User: The target is the bacterial ATP synthase subunit delta.

Target sequence: MASTDNQLSSRYAKAFLQVLNEIGKKDLEVFEQDLQTLQMLAQGEQGVFFASPLFSQEEKKLVLEKFCDAFHFQKESIAFIHALNENTHLSLLAEVAAFFTKERLAQENQIRVQLKTAYALESDQESRMTKIFETVFGKKVFIEKTVDPTLIGGISANVGGVVYDASIAGYLDRLEKQFNG

Starting minibinder: MIKFRKERLEFLEKNIEKYEEKHEKFKKELKKNGSNKQIEKMIEVLEVFIKFLKEVYEFTKKAIEEARQ

Computed backbone of the complex, before any changes:
């Protein structure tokens, strides 16, 4: 049973994806390919080198660096891989890569809402806004929130480049009529 | 220590041989089954890794020779 390792692997994958989203990376498949390439090295008998007590962490790090350079890994992938190696968790890489792919695909199937508000939303207000957007769009919604005190009207939502003003309910109602009409 | 370094040489020799056997198996599979991007990638990964392990092997061997004076 590997449920504890699966939980840790999922946390690594989500953390890596979260960092990539925060720094604005959009072509996430490149990072997925980096993890998959390293997985080929770390899987099965190939991973015995990295698990061996005969080599220091510094020697393992050197081999990883040369491998990453040979395959031209993204800098962010290299940093993540070193974090796994420093925690002695390279053995999790196959599961981490699989969870990263799963999370990336789930993220691509969500509608992303960039929500600007004049004041910070309370958690219940955010939940209500999420449900409204999910009802209108018929999909799961991910809200990226920003507080902008200069905002007139209190709320601005950007969905796929389309901006909705402070009367979100009225605008969403108009969109519903468009889809039904 | 020379004993520890000899254990590293034995580990490397055994594993390099295994990786070279796997490498040849994938090369034969590619010839029989035609183009397969995943097999081609595995061949490339094995070639790079074997090269680096051989470098570690030669470095370790040289260190043993230097310790013997």
């Amino acid at each position: 049973m590997a449920s504890t390792d699966n939980q840790l692997s999922s946390r690594y994958a989500k953390a890596f994806l979260q960092v990539l989203n925060e720094i604005g990376k959009k072509d996430l498949e490149v990072f997925e390919q980096d993890l998959q390439t390293l997985q080929m090295l770390a899987q099965g008998e190939q991973g015995v080198f990295f698990a061996s007590p005969l080599f220091s962490q510094e020697e393992k790090k050197l081999v990883l660096e040369k491998f990453c350079d040979a395959f031209h890994f993204q800098k962010e992938s290299i940093a993540f891989i070193h974090a796994l190696n420093e925690n002695t968790h390279l053995s999790l890489l196959a599961e981490v890569a699989a969870f990263f792919t799963k999370e990336r695909l789930a993220q691509e199937n969500q509608i992303r809402v960039q929500l600007k508000t004049a004041y910070a939303l309370e958690s219940d207000q955010e939940s209500r806004m999420t449900k409204i957007f999910e009802t209108v769009f018929g999909k799961k919604v991910f809200i990226e929130k920003t507080v902008d005190p200069t905002l007139i009207g209190g709320i601005s939502a950007n969905v796929g480049g389309v901006v909705y003003d402070a009367s979100i309910a009225g605008y969403l109602d108009r969109l519903e009529k468009q889809f039904n009409g | 220590m020379i004993k520890f370094r000899k254990e590293r040489l034995e580990f490397l020799e055994k594993n390099i041989e295994k990786y070279e056997e796997k490498h040849e198996k994938f090369k034969k599979e590619l010839k029989k089954n035609g183009s397969n991007k995943q097999i081609e990638k595995m061949i490339e990964v094995l070639e790079v890794f074997i090269k680096f392990l051989k470098e570690v092997y030669e470095f370790t061997k040289k260190a043993i020779e230097e310790a013997r004076q």

Model: All structures and effects on binding discussed here come from computer modelling, not from measurement.

User: What does the first step, E44R+F52A, do?

Model: Computed binding goes up, and both replacements are carried forward. On the binder's second helix, Arg44 keeps glutamate's contact with target Phe71 and adds a hydrogen bond to the Ala70 backbone. Ala52 meets target Val63, whereas phenylalanine lay against Lys66 and Phe67. The smaller side chain may let the helix settle closer, but either replacement could be responsible.

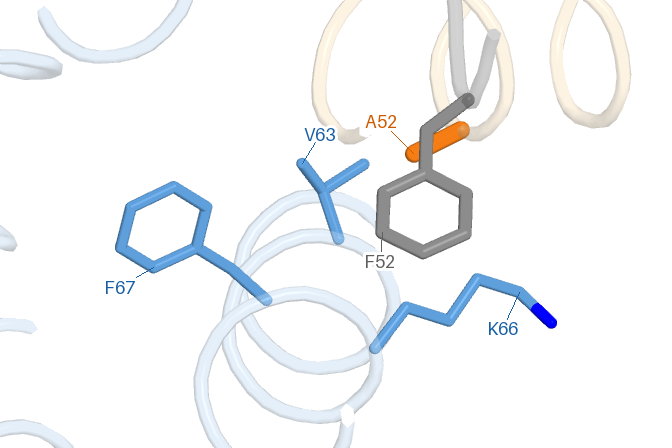
F52A near target Val63, Lys66 and Phe67, with the old side chain gray, the new one orange and target residues blue. In every panel, a dashed line is a polar contact in that particular model; the text counts only contacts that most of the models share.

User: What about F4Y+F11N, on the first helix?

Model: This is a poorer predicted binder than the running best. Tyr4 trades packing against target Leu54 for a hydrogen bond to its backbone. Binder Phe11 covered target Val48, Phe49, Ser52, Leu54 and Phe55, while small, polar asparagine reaches only the last two. Uncovering that greasy patch is the likelier cost.

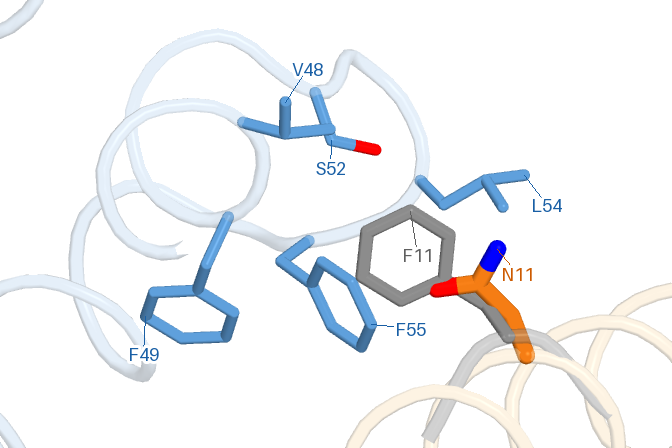
F11N with target Val48, Phe49, Ser52, Leu54 and Phe55.

User: And E7D+E55R?

Model: Computed binding stays about level, so the running best stands. Binder position 7 only grazes target Leu54 with either acid. Arg55 replaces a salt bridge to target Lys66 with two positive charges close together, which suggests that the bridge contributes little.

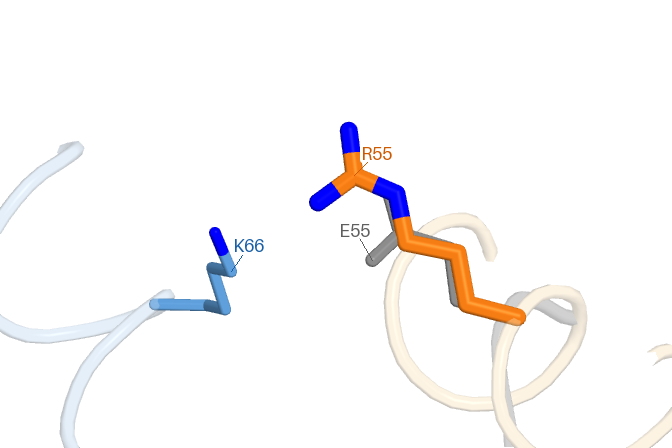
E55R beside target Lys66.

User: How does F11T+F49Q fare?

Model: It is predicted to diminish binding sharply, and the model cannot place the binder reliably. In the running best, binder Phe11 covers the patch around target Phe55, and binder Phe49 nestles among target Leu41, Gln46, Phe49, Phe50 and Val63. Swapping both rings for polar groups probably removes much of the hydrophobic core of the interface.

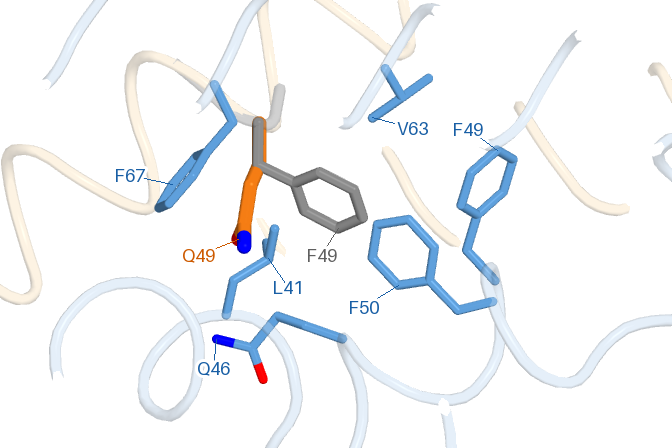
F49Q laid onto the earlier design's pose, with target Leu41, Gln46, Phe49, Phe50, Val63 and Phe67.

User: What happens with K41H?

Model: The replacement is computed to be unfavorable. Like the lysine, binder His41 hydrogen-bonds to target Thr37 and rests against Thr37 and Met40, and it even adds Phe71. These contacts do not explain the decline.

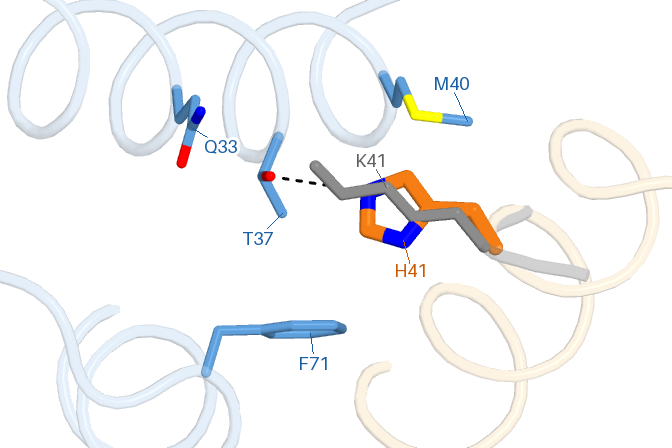
K41H with target Gln33, Thr37, Met40 and Phe71.

User: What comes of R8Q+F49L?

Model: Predicted binding is essentially unchanged, and the pair is not kept. Binder Gln8 gives up arginine's salt bridge to target Glu59 but hydrogen-bonds to the Leu54 backbone. Binder Leu49 retains only target Gln46 from the ring's former neighbors. A gain and a loss may be cancelling.

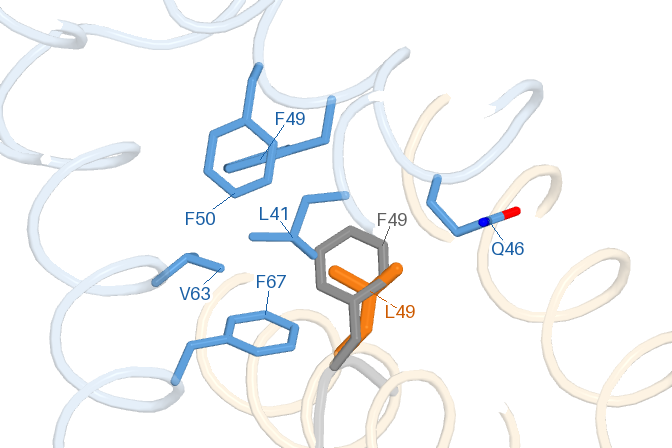
F49L with target Leu41, Gln46, Phe49, Phe50, Val63 and Phe67.

User: And E7D alone?

Model: Computed binding hardly moves, so the running best remains. Asp7 still just brushes target Leu54, and a new hydrogen bond from binder Arg8 to that residue's backbone brings no evident benefit. This suggests that E55R was also roughly neutral in the earlier pair.

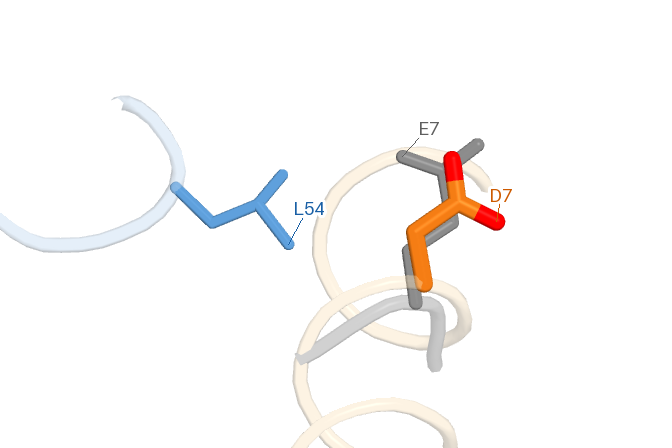
E7D beside target Leu54.

User: What about E7V?

Model: Computed binding goes down. Binder Val7 makes fuller contact with target Leu54 than either acid, so the contacts offer no explanation. Valine's lower preference for helices is one possible reason.

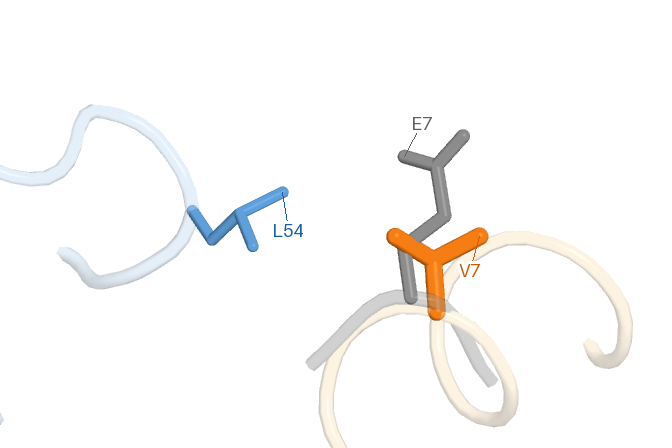
E7V beside target Leu54.

User: How does F11M+L53F do?

Model: It is a far poorer predicted binder, with no dependable bound structure. Methionine is hydrophobic but lacks the broad, flat face of binder Phe11, and a ring at binder position 53 may crowd target Phe49, where leucine fitted. The two effects cannot be separated.

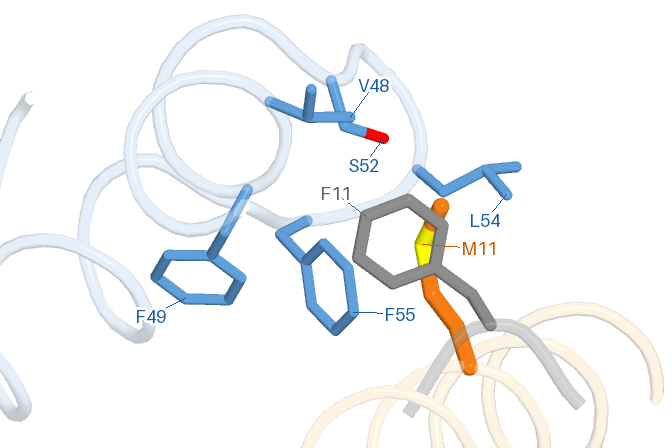
F11M with target Val48, Phe49, Ser52, Leu54 and Phe55.

User: What is the effect of F4A+L12V?

Model: Computed binding falls steeply. Binder Ala4 loses the ring's hold on target Leu54, although Val12 still reaches target Phe55. Binder Arg8 also stops packing against both of those residues, and binder Phe11 loses target Val48. Shrinking two side chains appears to loosen the first helix's grip on this target loop.

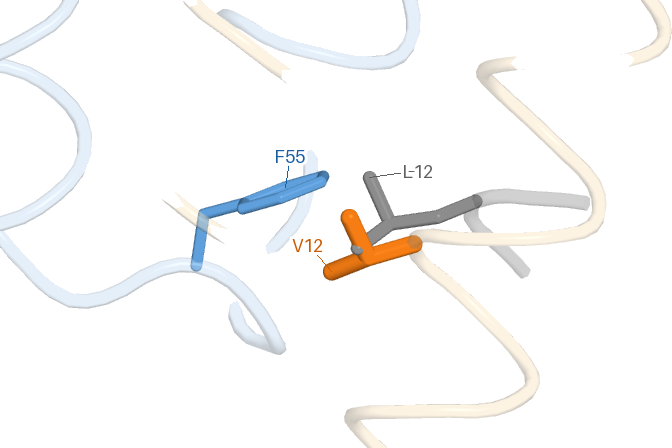
L12V beside target Phe55.

User: And K18L+K22E?

Model: The pair is predicted to diminish binding. Binder Leu18 loses lysine's faint contact with target Glu45. Glu22 forfeits a hydrogen bond to target Gln46 and brings negative charge near Glu45. Removing two positive charges beside an acid may be the problem, and binder Phe11 also slips from target Val48 and Phe49.

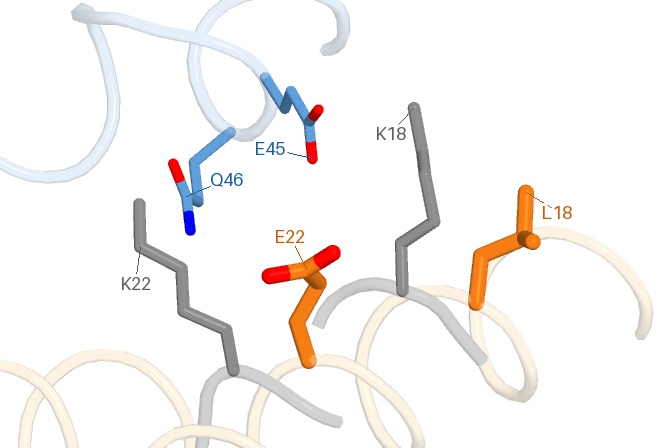
K18L and K22E with target Glu45 and Gln46.

User: What does R8Q do by itself?

Model: It is predicted to boost binding and joins the running best. Binder Gln8 stays against target Leu54 and Phe55 while hydrogen-bonding to the Leu54 backbone, and binder Arg5 takes over the salt bridge to target Glu59. Since R8Q+F49L was neutral, leucine at binder position 49 probably cancelled this benefit.

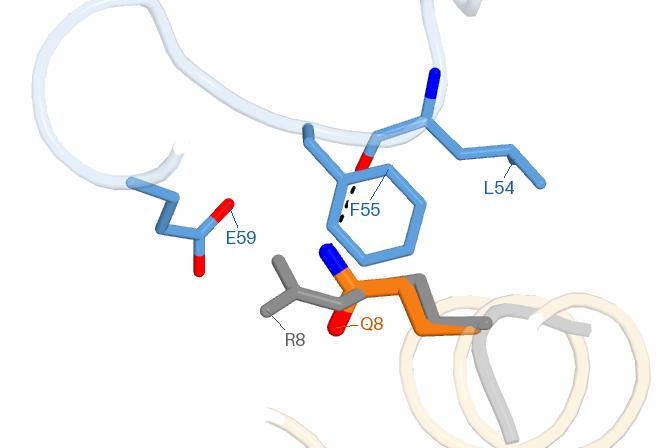
R8Q with target Leu54, Phe55 and Glu59.

User: How about V45T?

Model: This step is computed to be unfavorable. Binder Val45 sits among target Met40, Leu41, Phe67 and Phe71, whereas threonine keeps only Met40 and Phe67. The shapes are similar, so the likely cost is a hydroxyl in nonpolar surroundings. Binder Lys22 also loses its hydrogen bond to target Gln46.

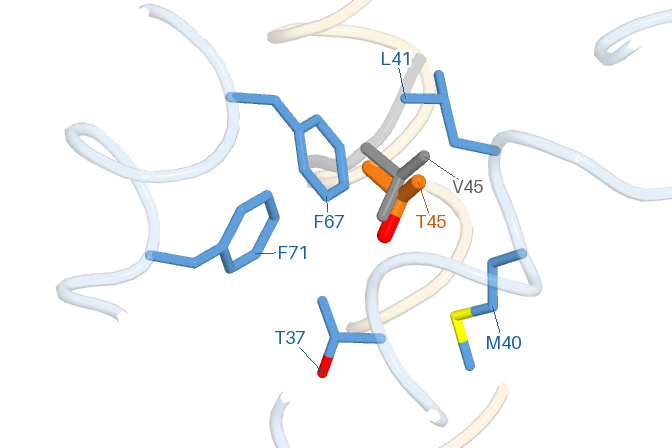
V45T with target Thr37, Met40, Leu41, Phe67 and Phe71.

User: And F4H+V56L?

Model: The result is a better predicted binder and becomes the running best. Binder His4 both lies against target Leu54 and hydrogen-bonds to its backbone. The longer Leu56 adds target Phe49 and Glu59 to valine's contact with Phe55, and binder Gln8 gains a hydrogen bond to Glu59. Both replacements plausibly improve the fit, but neither is tested alone.

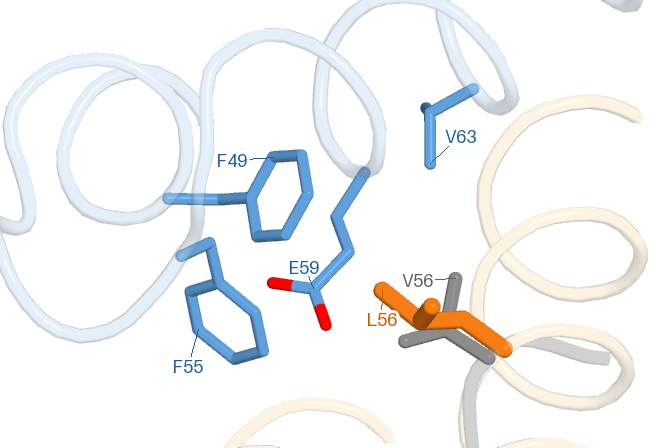
V56L with target Phe49, Phe55, Glu59 and Val63.

User: What follows from L12A+V48Q?

Model: Computed binding drops a long way. Binder Ala12 no longer reaches target Phe55. Gln48 keeps valine's neighbors, target Phe67, Ala70 and Phe71, but sets a polar amide against that nonpolar surface. Either change could account for the loss.

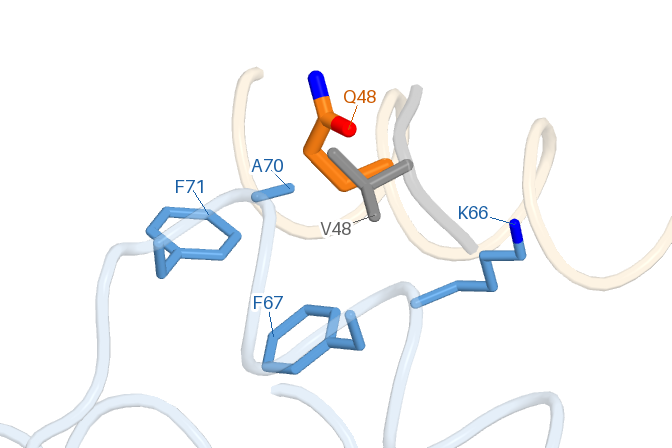
V48Q with target Lys66, Phe67, Ala70 and Phe71.

User: What about M42P+L46D?

Model: This variant is a poorer predicted binder. Binder Pro42 keeps only a trace of methionine's contact with target Met40 and may distort the second helix. Asp46 exchanges leucine's packing against target Gln46 for a hydrogen bond, while binder Lys22 loses its own bond to that residue, so there may be no net polar gain.

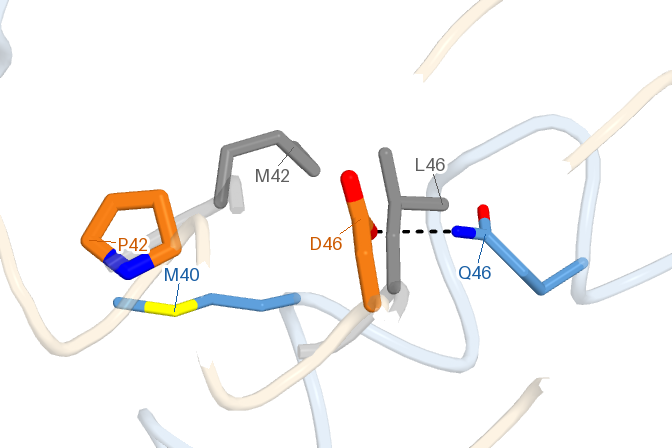
M42P and L46D with target Met40 and Gln46, the old binder laid onto the new pose.

User: Which design is best overall?

Model: The one carrying F4H+R8Q+E44R+F52A+V56L. It is a far better predicted binder than the start, and its interface is modelled with confidence.

Final sequence: MIKHRKEQLEFLEKNIEKYEEKHEKFKKELKKNGSNKQIEKMIRVLEVFIKALKELYEFTKKAIEEARQ

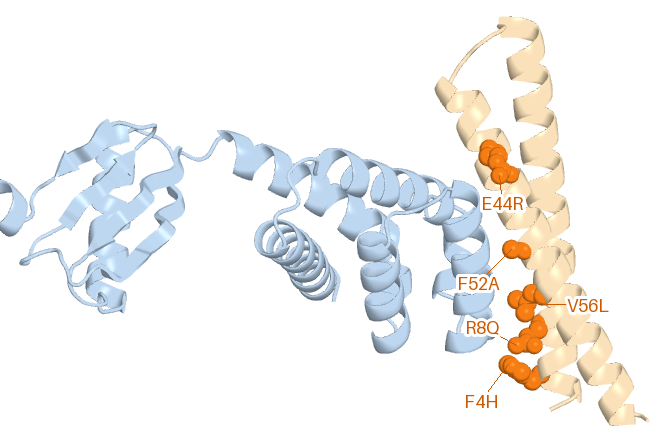
The whole final complex, with the target pale blue, the binder pale orange and side chains that differ from the start as orange spheres.

User: What does this target want from a binder?

Model: The predictions favor a hydrophobic center with polar groups at its rim. On the first helix, binder Phe11 and Leu12 cover the region around target Phe55. On the second, binder Phe49 fills the site by target Leu41, Phe49 and Phe50, Val45 and Val48 meet target Phe67 and Phe71, and Leu53 and Leu56 flank target Phe49. Small alanine is accommodated at binder position 52. Most of this evidence comes from paired replacements, with Val45 and, indirectly, Phe49 the best isolated.

At the rim, the predictions favor binder Gln8, and possibly His4, hydrogen-bonding to the target's Leu54 backbone, with Arg5 facing target Glu59. They also support keeping binder Lys22 near target Gln46, Lys41 by target Thr37 and Arg44 against target Phe71. Binder position 55 seems tolerant of either charge, and position 7 accepts either acid but does less well with valine.

The predictions argue against shrinking the central side chains or making them polar, and more tentatively against proline within the second helix or added negative charge near target Glu45. An extra contact alone does not ensure better computed binding, as K41H and E7V show.